# Nanobody mutations against a GYD domain-containing protein from Rhodobacterales

Target sequence: MPRFIFTANYSVDAIKGMLAKPSDRAAATRALVEAAGGKLVDYYATTGPKDFLMIVDTDDVTDLLAGIMAAGATGVMSNAETIRAFSSDELTSIQKKAQKLAAAYHAPGH

Starting nanobody, numbered sequentially: DVQLQASGGGSVQAGGSLRLSCVASQNISDMIFIGWYRQVPGSQRERVALILGGVIMYAGSVEGRFTISRDNAKNSIYLQMNNLKPEDSAVYYCRALLDEDYWGQGTQVTVSS

Predicted complex (target, then binder):
């Protein structure tokens, strides 16, 4: 199942809502991700330019993006970034594919 | 807080129809998603039909037989269930996401062969 790293900012209205009523943001995030057909692996509130980060596994990133856009349209978040992530083992497999491609390539005139 | 009141369950024979209703205590047009899940004892709750950002999604097993709809004026959603099969027997739950994840109390659907 493909893995993605998603980051975004909470809107002013979302932060006001959290101050008015503290809530479990990982549980709310899991509900959205699962409704969009994905699996929430982990969630973190973050410092720096983004307010939260989640790790999501999904076989259909377009469903995940639709869910994120729907959430954004309600005004809860903005400035979303989605990054396709590979494990170290997956990177090793990519290296092996690169070896096969490089071995198949023949330099012109030699 | 959002309260969800589900109703319309019952017993029917295979091939029959039922219409489930869910009334929300808040404006359903503000929700990130709202829809129907079901649970057979011993299994996890599964998505049946969902309105997510204006997009309607169905479980493959109910596509073409079930129709989700909404009436914003009544803060209600409906699930029209046609051509019911014994495997559709479950407790049906209304679910919504707004600030948090909210579940209704469920309504039993029993389909006999």

All structures and binding effects described here are computational predictions, not experimental measurements.

## F33L/D99G

In the starting nanobody, the first baseline, Phe33 rests against target Ala31 and Ala35, while Asp99 forms a salt bridge with target Lys21 and a backbone hydrogen bond to Arg25. The modelled interface deteriorates sharply, and no reliable pose emerges. Lost aromatic surface, lost charge or a more flexible CDR3 could each contribute.

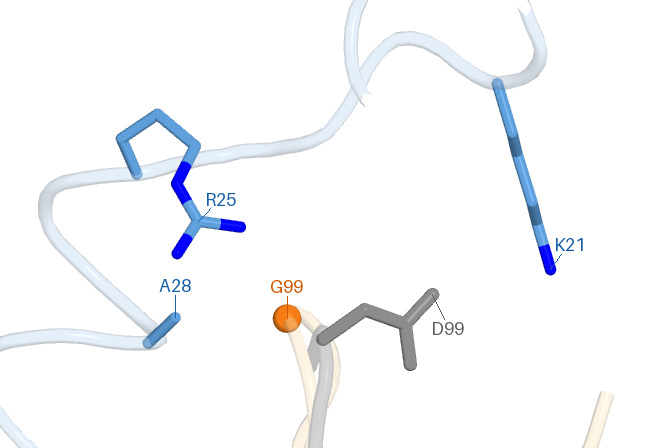
D99G near target Lys21 and Arg25, with the old side chain gray, the new residue orange and the target blue. Throughout, dashed lines are the polar contacts of just the one model drawn; some don't hold up in repeat predictions, and the text doesn't count them.

## L50F/E100P

Binder Leu50 contacts target Ala35; binder Glu100 pairs with target Lys21 and lies against Ser23. These mutations are predicted to be strongly deleterious, leaving the binding mode uncertain. Phenylalanine may crowd the target helix, and proline may distort CDR3.

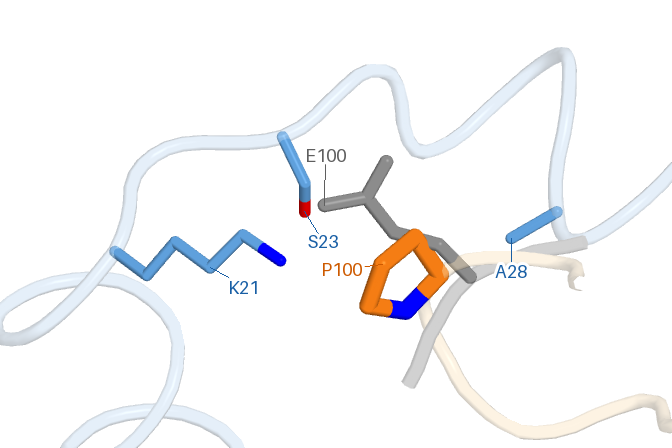
E100P, superposed on the baseline pose, near target Lys21 and Ser23.

## L52Y/L97I

Binder Leu52 meets target Leu32 and Gly67, and binder Leu97 covers target Ala28, Ala31 and Leu32. The modelled interface deteriorates and cannot be placed with confidence. Both replacements offer nonpolar surface, so shape may be the difficulty.

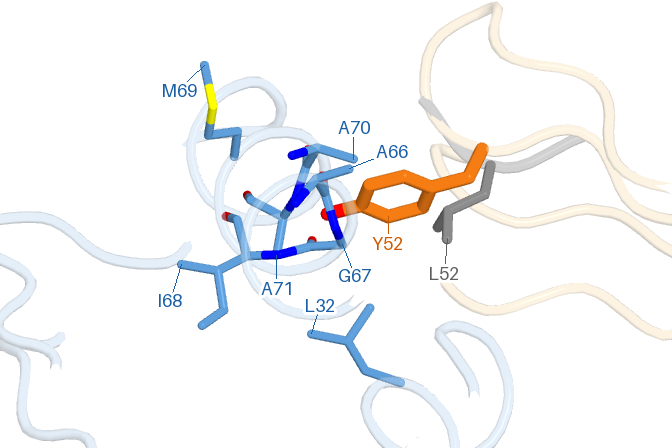
L52Y, superposed on the baseline pose, near target Leu32 and Gly67.

## I32L/D101Q

Binder Ile32 lies against target Ala71, and binder Asp101 against target Ala31. The predicted effect is severely deleterious, with no dependable pose. Either altered branching in CDR1 or the removal of a CDR3 charge could be responsible.

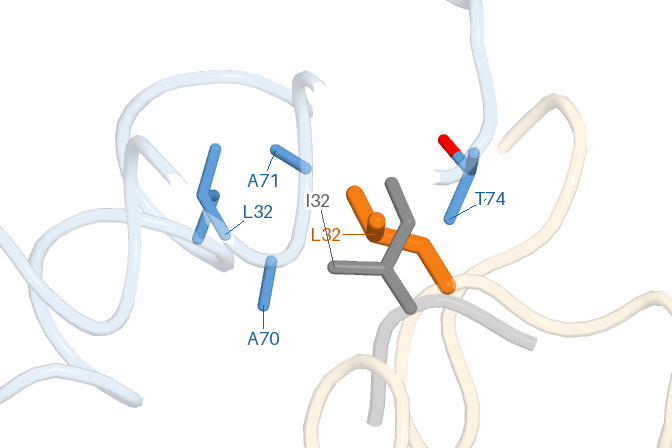
I32L near target Ala71 and Thr74.

## L52D/L97I

The binder leucines flanking target Leu32 now become aspartate and isoleucine. Here the modelled interface deteriorates greatly, and its geometry is unresolved. This is worse than L52Y/L97I, which differs only at position 52, suggesting that a carboxylate is costly on this nonpolar patch.

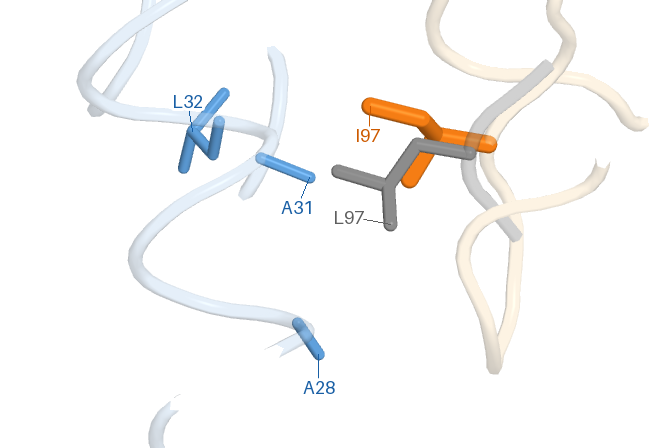
L97I, superposed on the baseline pose, near target Ala28, Ala31 and Leu32.

## L52I/D99V

Both mutations introduce β-branched residues, replacing the binder's Leu52, beside target Leu32 and Gly67, and its Asp99, the partner of target Lys21. The design is predicted to be highly deleterious and yields no trustworthy complex. Branching near the backbone may fit poorly at either site, and the Asp99 salt bridge is also forfeited.

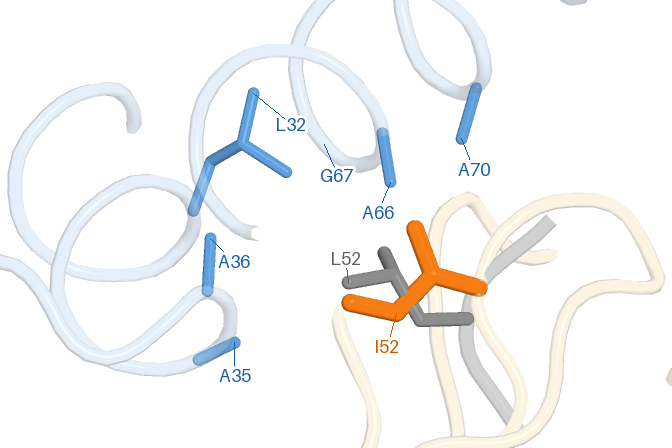
L52I near target Leu32, Ala35 and Gly67.

## L52M/L97I

Flexible methionine replaces binder Leu52, beside target Gly67, while isoleucine again replaces binder Leu97, over target Ala28, Ala31 and Leu32. The modelled interface deteriorates, without a convincing pose. Every design containing L97I loses ground, which casts suspicion on it, although position 52 always changes too.

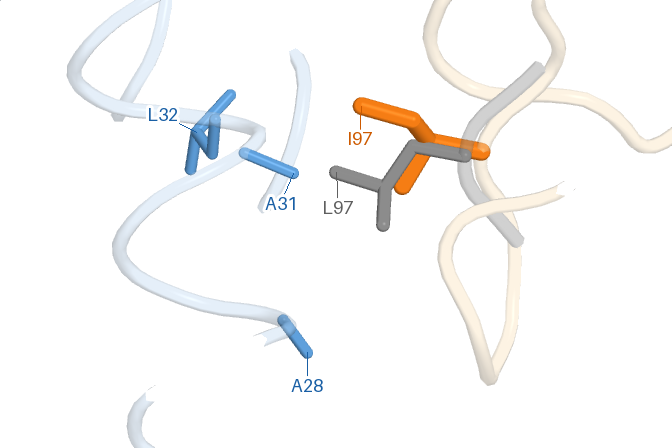
L97I, superposed on the baseline pose, beside target Ala28, Ala31 and Leu32.

## F33K/M57L

Binder Phe33 covers target Ala31 and Ala35, whereas binder Met57 only grazes the latter. A large deleterious effect is predicted, and the nanobody's position is uncertain. Lysine is the likelier cause, since alanines cannot compensate a buried charge.

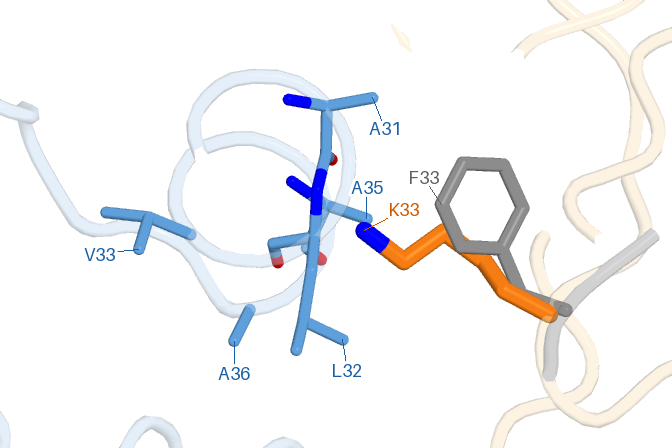
F33K, superposed on the baseline pose, near target Ala31 and Ala35.

## D99L/E100D

Binder Asp99 and Glu100 both form salt bridges with target Lys21; the former also hydrogen-bonds to Arg25, and the latter contacts Ser23. The combination is predicted to be beneficial and becomes the baseline.

Binder Leu99 keeps its backbone hydrogen bond to target Arg25 and nestles against Ala14, Gly17 and Arg25. Binder Asp100 merely brushes target Ser23 and Ala28. The new nonpolar packing plausibly outweighs the lost salt bridges, which often contribute little when exposed to water, although neither mutation is tested alone.

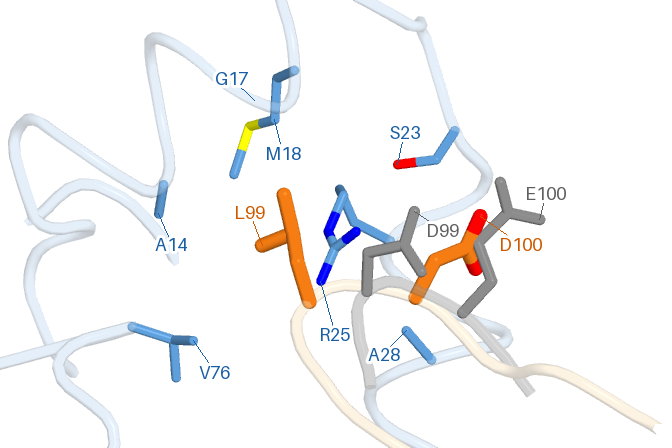
D99L/E100D near target Ala14, Gly17, Ser23 and Arg25.

## D30Y/G53E

Binder Asp30 makes slight contact with target Thr74, as does binder Gly53 with target Ala70. With both enlarged, the modelled interface deteriorates drastically and has no credible pose. A glutamate may lack room, or a charge partner, where glycine approaches the helix.

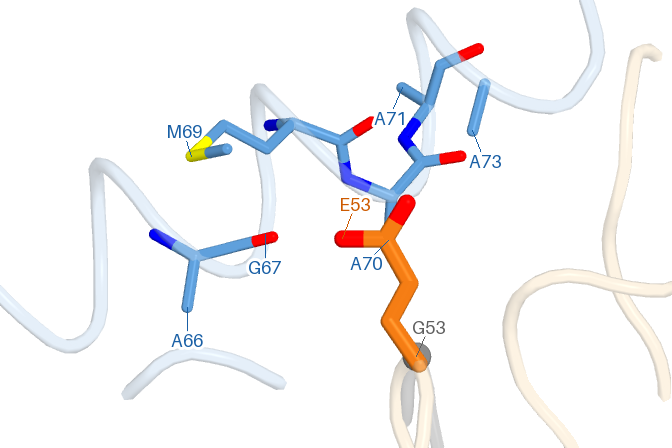
G53E, superposed on the baseline pose, near target Gly67 and Ala70.

## D30T/L99E

These mutations replace binder Asp30, at the fringe of target Thr74, and binder Leu99, against target Ala14, Gly17 and Arg25. They are predicted to be strongly deleterious, and no orientation is well supported. Glutamate probably suits the leucine's largely nonpolar site poorly, despite the basic residues nearby.

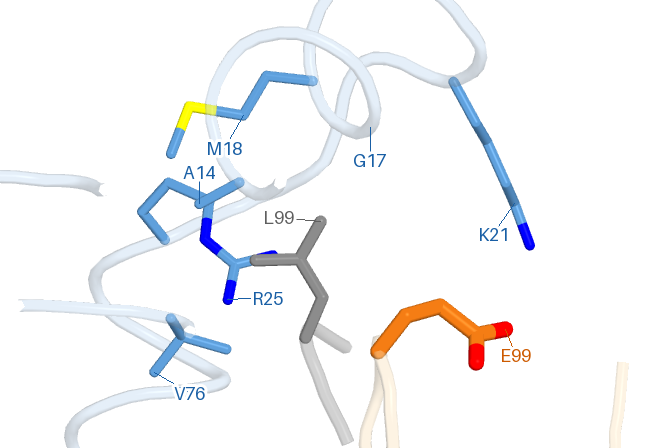
L99E near target Ala14, Gly17, Lys21 and Arg25.

## M31L/D101Q

Binder Met31 lightly touches target Thr74, and binder Asp101 rests on target Ala31. The modelled interface improves, and both mutations enter the baseline.

Each new residue keeps its predecessor's contact, while binder Arg95 regains the contact with target Ala31 that it had at the start. A neutral amide may suit this alanine better than a carboxylate, but the contacts do not settle the cause. Since D101Q is tolerated here, I32L becomes the likelier liability in I32L/D101Q.

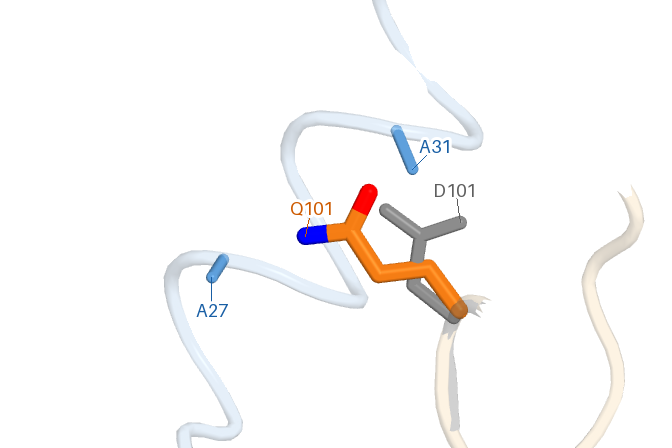
D101Q near target Ala27 and Ala31.

## L31K/L97Y

Binder Leu31 skims target Thr74, while binder Leu97 sits on target Ala28, Ala31 and Leu32. The prediction is severely deleterious, with no settled binding mode. Tyrosine may be too bulky for a site that seems sensitive to shape, though the lysine could also contribute.

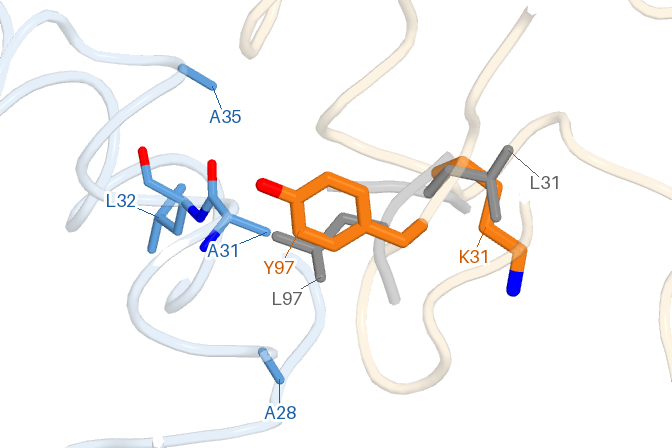
L31K/L97Y, superposed on the baseline pose, with target Ala28, Ala31 and Leu32.

## I32L/L99V

In this baseline, binder Ile32 contacts target Ala71 and Thr74, and binder Leu99 reaches target Met18 as well as Ala14, Gly17 and Arg25. Although both mutations are conservative, the modelled interface deteriorates greatly and lacks a reliable pose. Valine may be too short to fill the site, and I32L is again suspect.

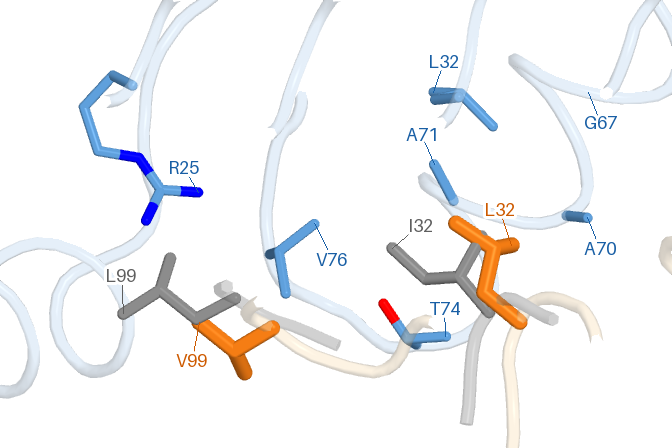
I32L/L99V near target Arg25, Ala71 and Thr74.

## S29L/L98K

Neither binder Ser29 nor binder Leu98 touches the target consistently. Replacing them is predicted to be beneficial, and this design becomes the baseline.

The new residues likewise make no lasting contact, but binder Leu52 gains one with target Ala35. An indirect effect on loop conformation is possible; the contacts alone do not explain the gain.

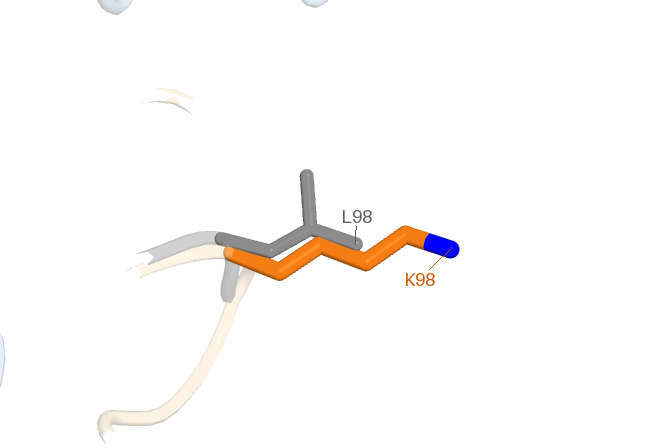
L98K, with no target residue close enough to be drawn.

## L50Y/L52E

Binder Leu50 and Leu52 both lie against target Ala35, with Leu52 extending to Ala36. The modelled interface deteriorates sharply, leaving the pose undetermined. The result echoes L50F and L52D, suggesting that aromatic bulk at 50, negative charge at 52, or both are unsuitable.

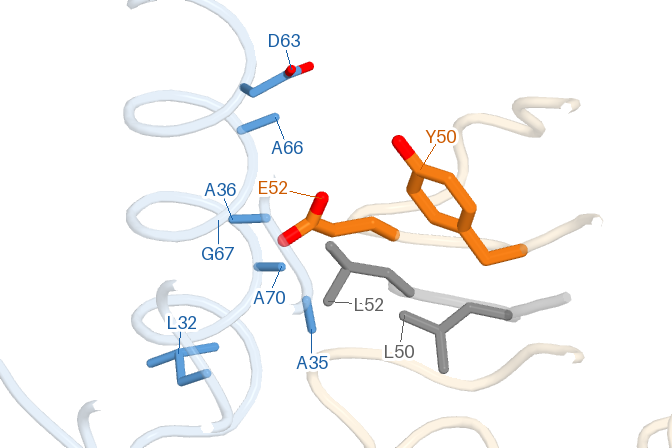
L50Y/L52E, superposed or modelled near target Leu32, Ala35 and Ala36.

## L99D/D100T

Binder Leu99 occupies the site formed by target Ala14, Gly17, Met18 and Arg25, and binder Asp100 now rests on target Ser23. This pair is predicted to be strongly deleterious.

Binder Asp99 retains only the backbone hydrogen bond to target Arg25, without recovering its original salt bridge, and binder Thr100 just grazes target Ala28. Packing is also lost between binder Asp1 and target Lys21, and between binder Leu52 and target Ala35. The hydrogen bond's survival suggests that leucine's value lies in its side chain, though D100T may share the blame.

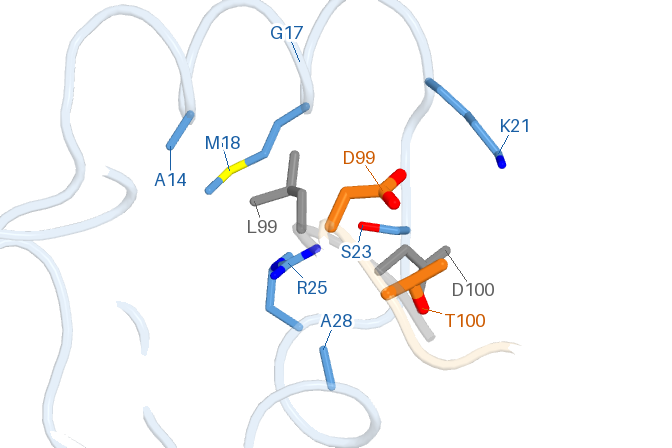
L99D/D100T near target Ala14, Met18, Ser23 and Arg25.

## The resulting design and the target's preferences

The best design carries S29L/M31L/L98K/D99L/E100D/D101Q. Its predicted binding is far better than that of the starting nanobody, and its modelled interface is moderately confident.

Final sequence: DVQLQASGGGSVQAGGSLRLSCVASQNILDLIFIGWYRQVPGSQRERVALILGGVIMYAGSVEGRFTISRDNAKNSIYLQMNNLKPEDSAVYYCRALKLDQYWGQGTQVTVSS

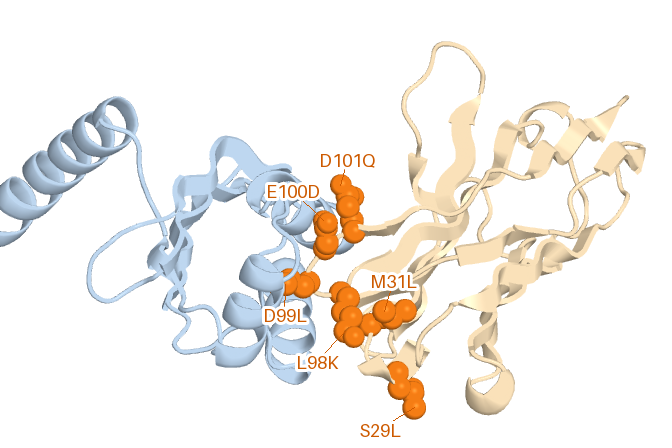
The final complex, with the target pale blue, the binder pale orange and the mutated side chains as orange spheres.

The predictions favor close nonpolar packing against the target's alanine-rich helices. Binder Leu97 covers target Ala28, Ala31 and Leu32, while binder Phe33, Leu50 and Leu52 converge on target Ala35, and binder Ile32 meets target Ala71 and Thr74. At binder position 99, leucine is the preferred residue among those tried, fitting against target Ala14, Gly17, Met18 and Arg25.

Polar binder residues complete the modelled interface: Asp1 forms a salt bridge with target Lys21, Arg47 hydrogen-bonds to the backbone of target Ala35, Arg95 contacts target Ala31, and Asp100 contacts target Ser23.

Because mutations come in pairs, individual preferences remain inferences. The predictions nevertheless argue against charge at binder positions 33, 52 and 99, aromatic bulk at 50, 52 and 97, glutamate at 53 and proline at 100. Even exchanges between leucine and isoleucine appear unfavorable at 32, 52 and 97, suggesting that this target requires the proper side-chain shape as well as hydrophobicity.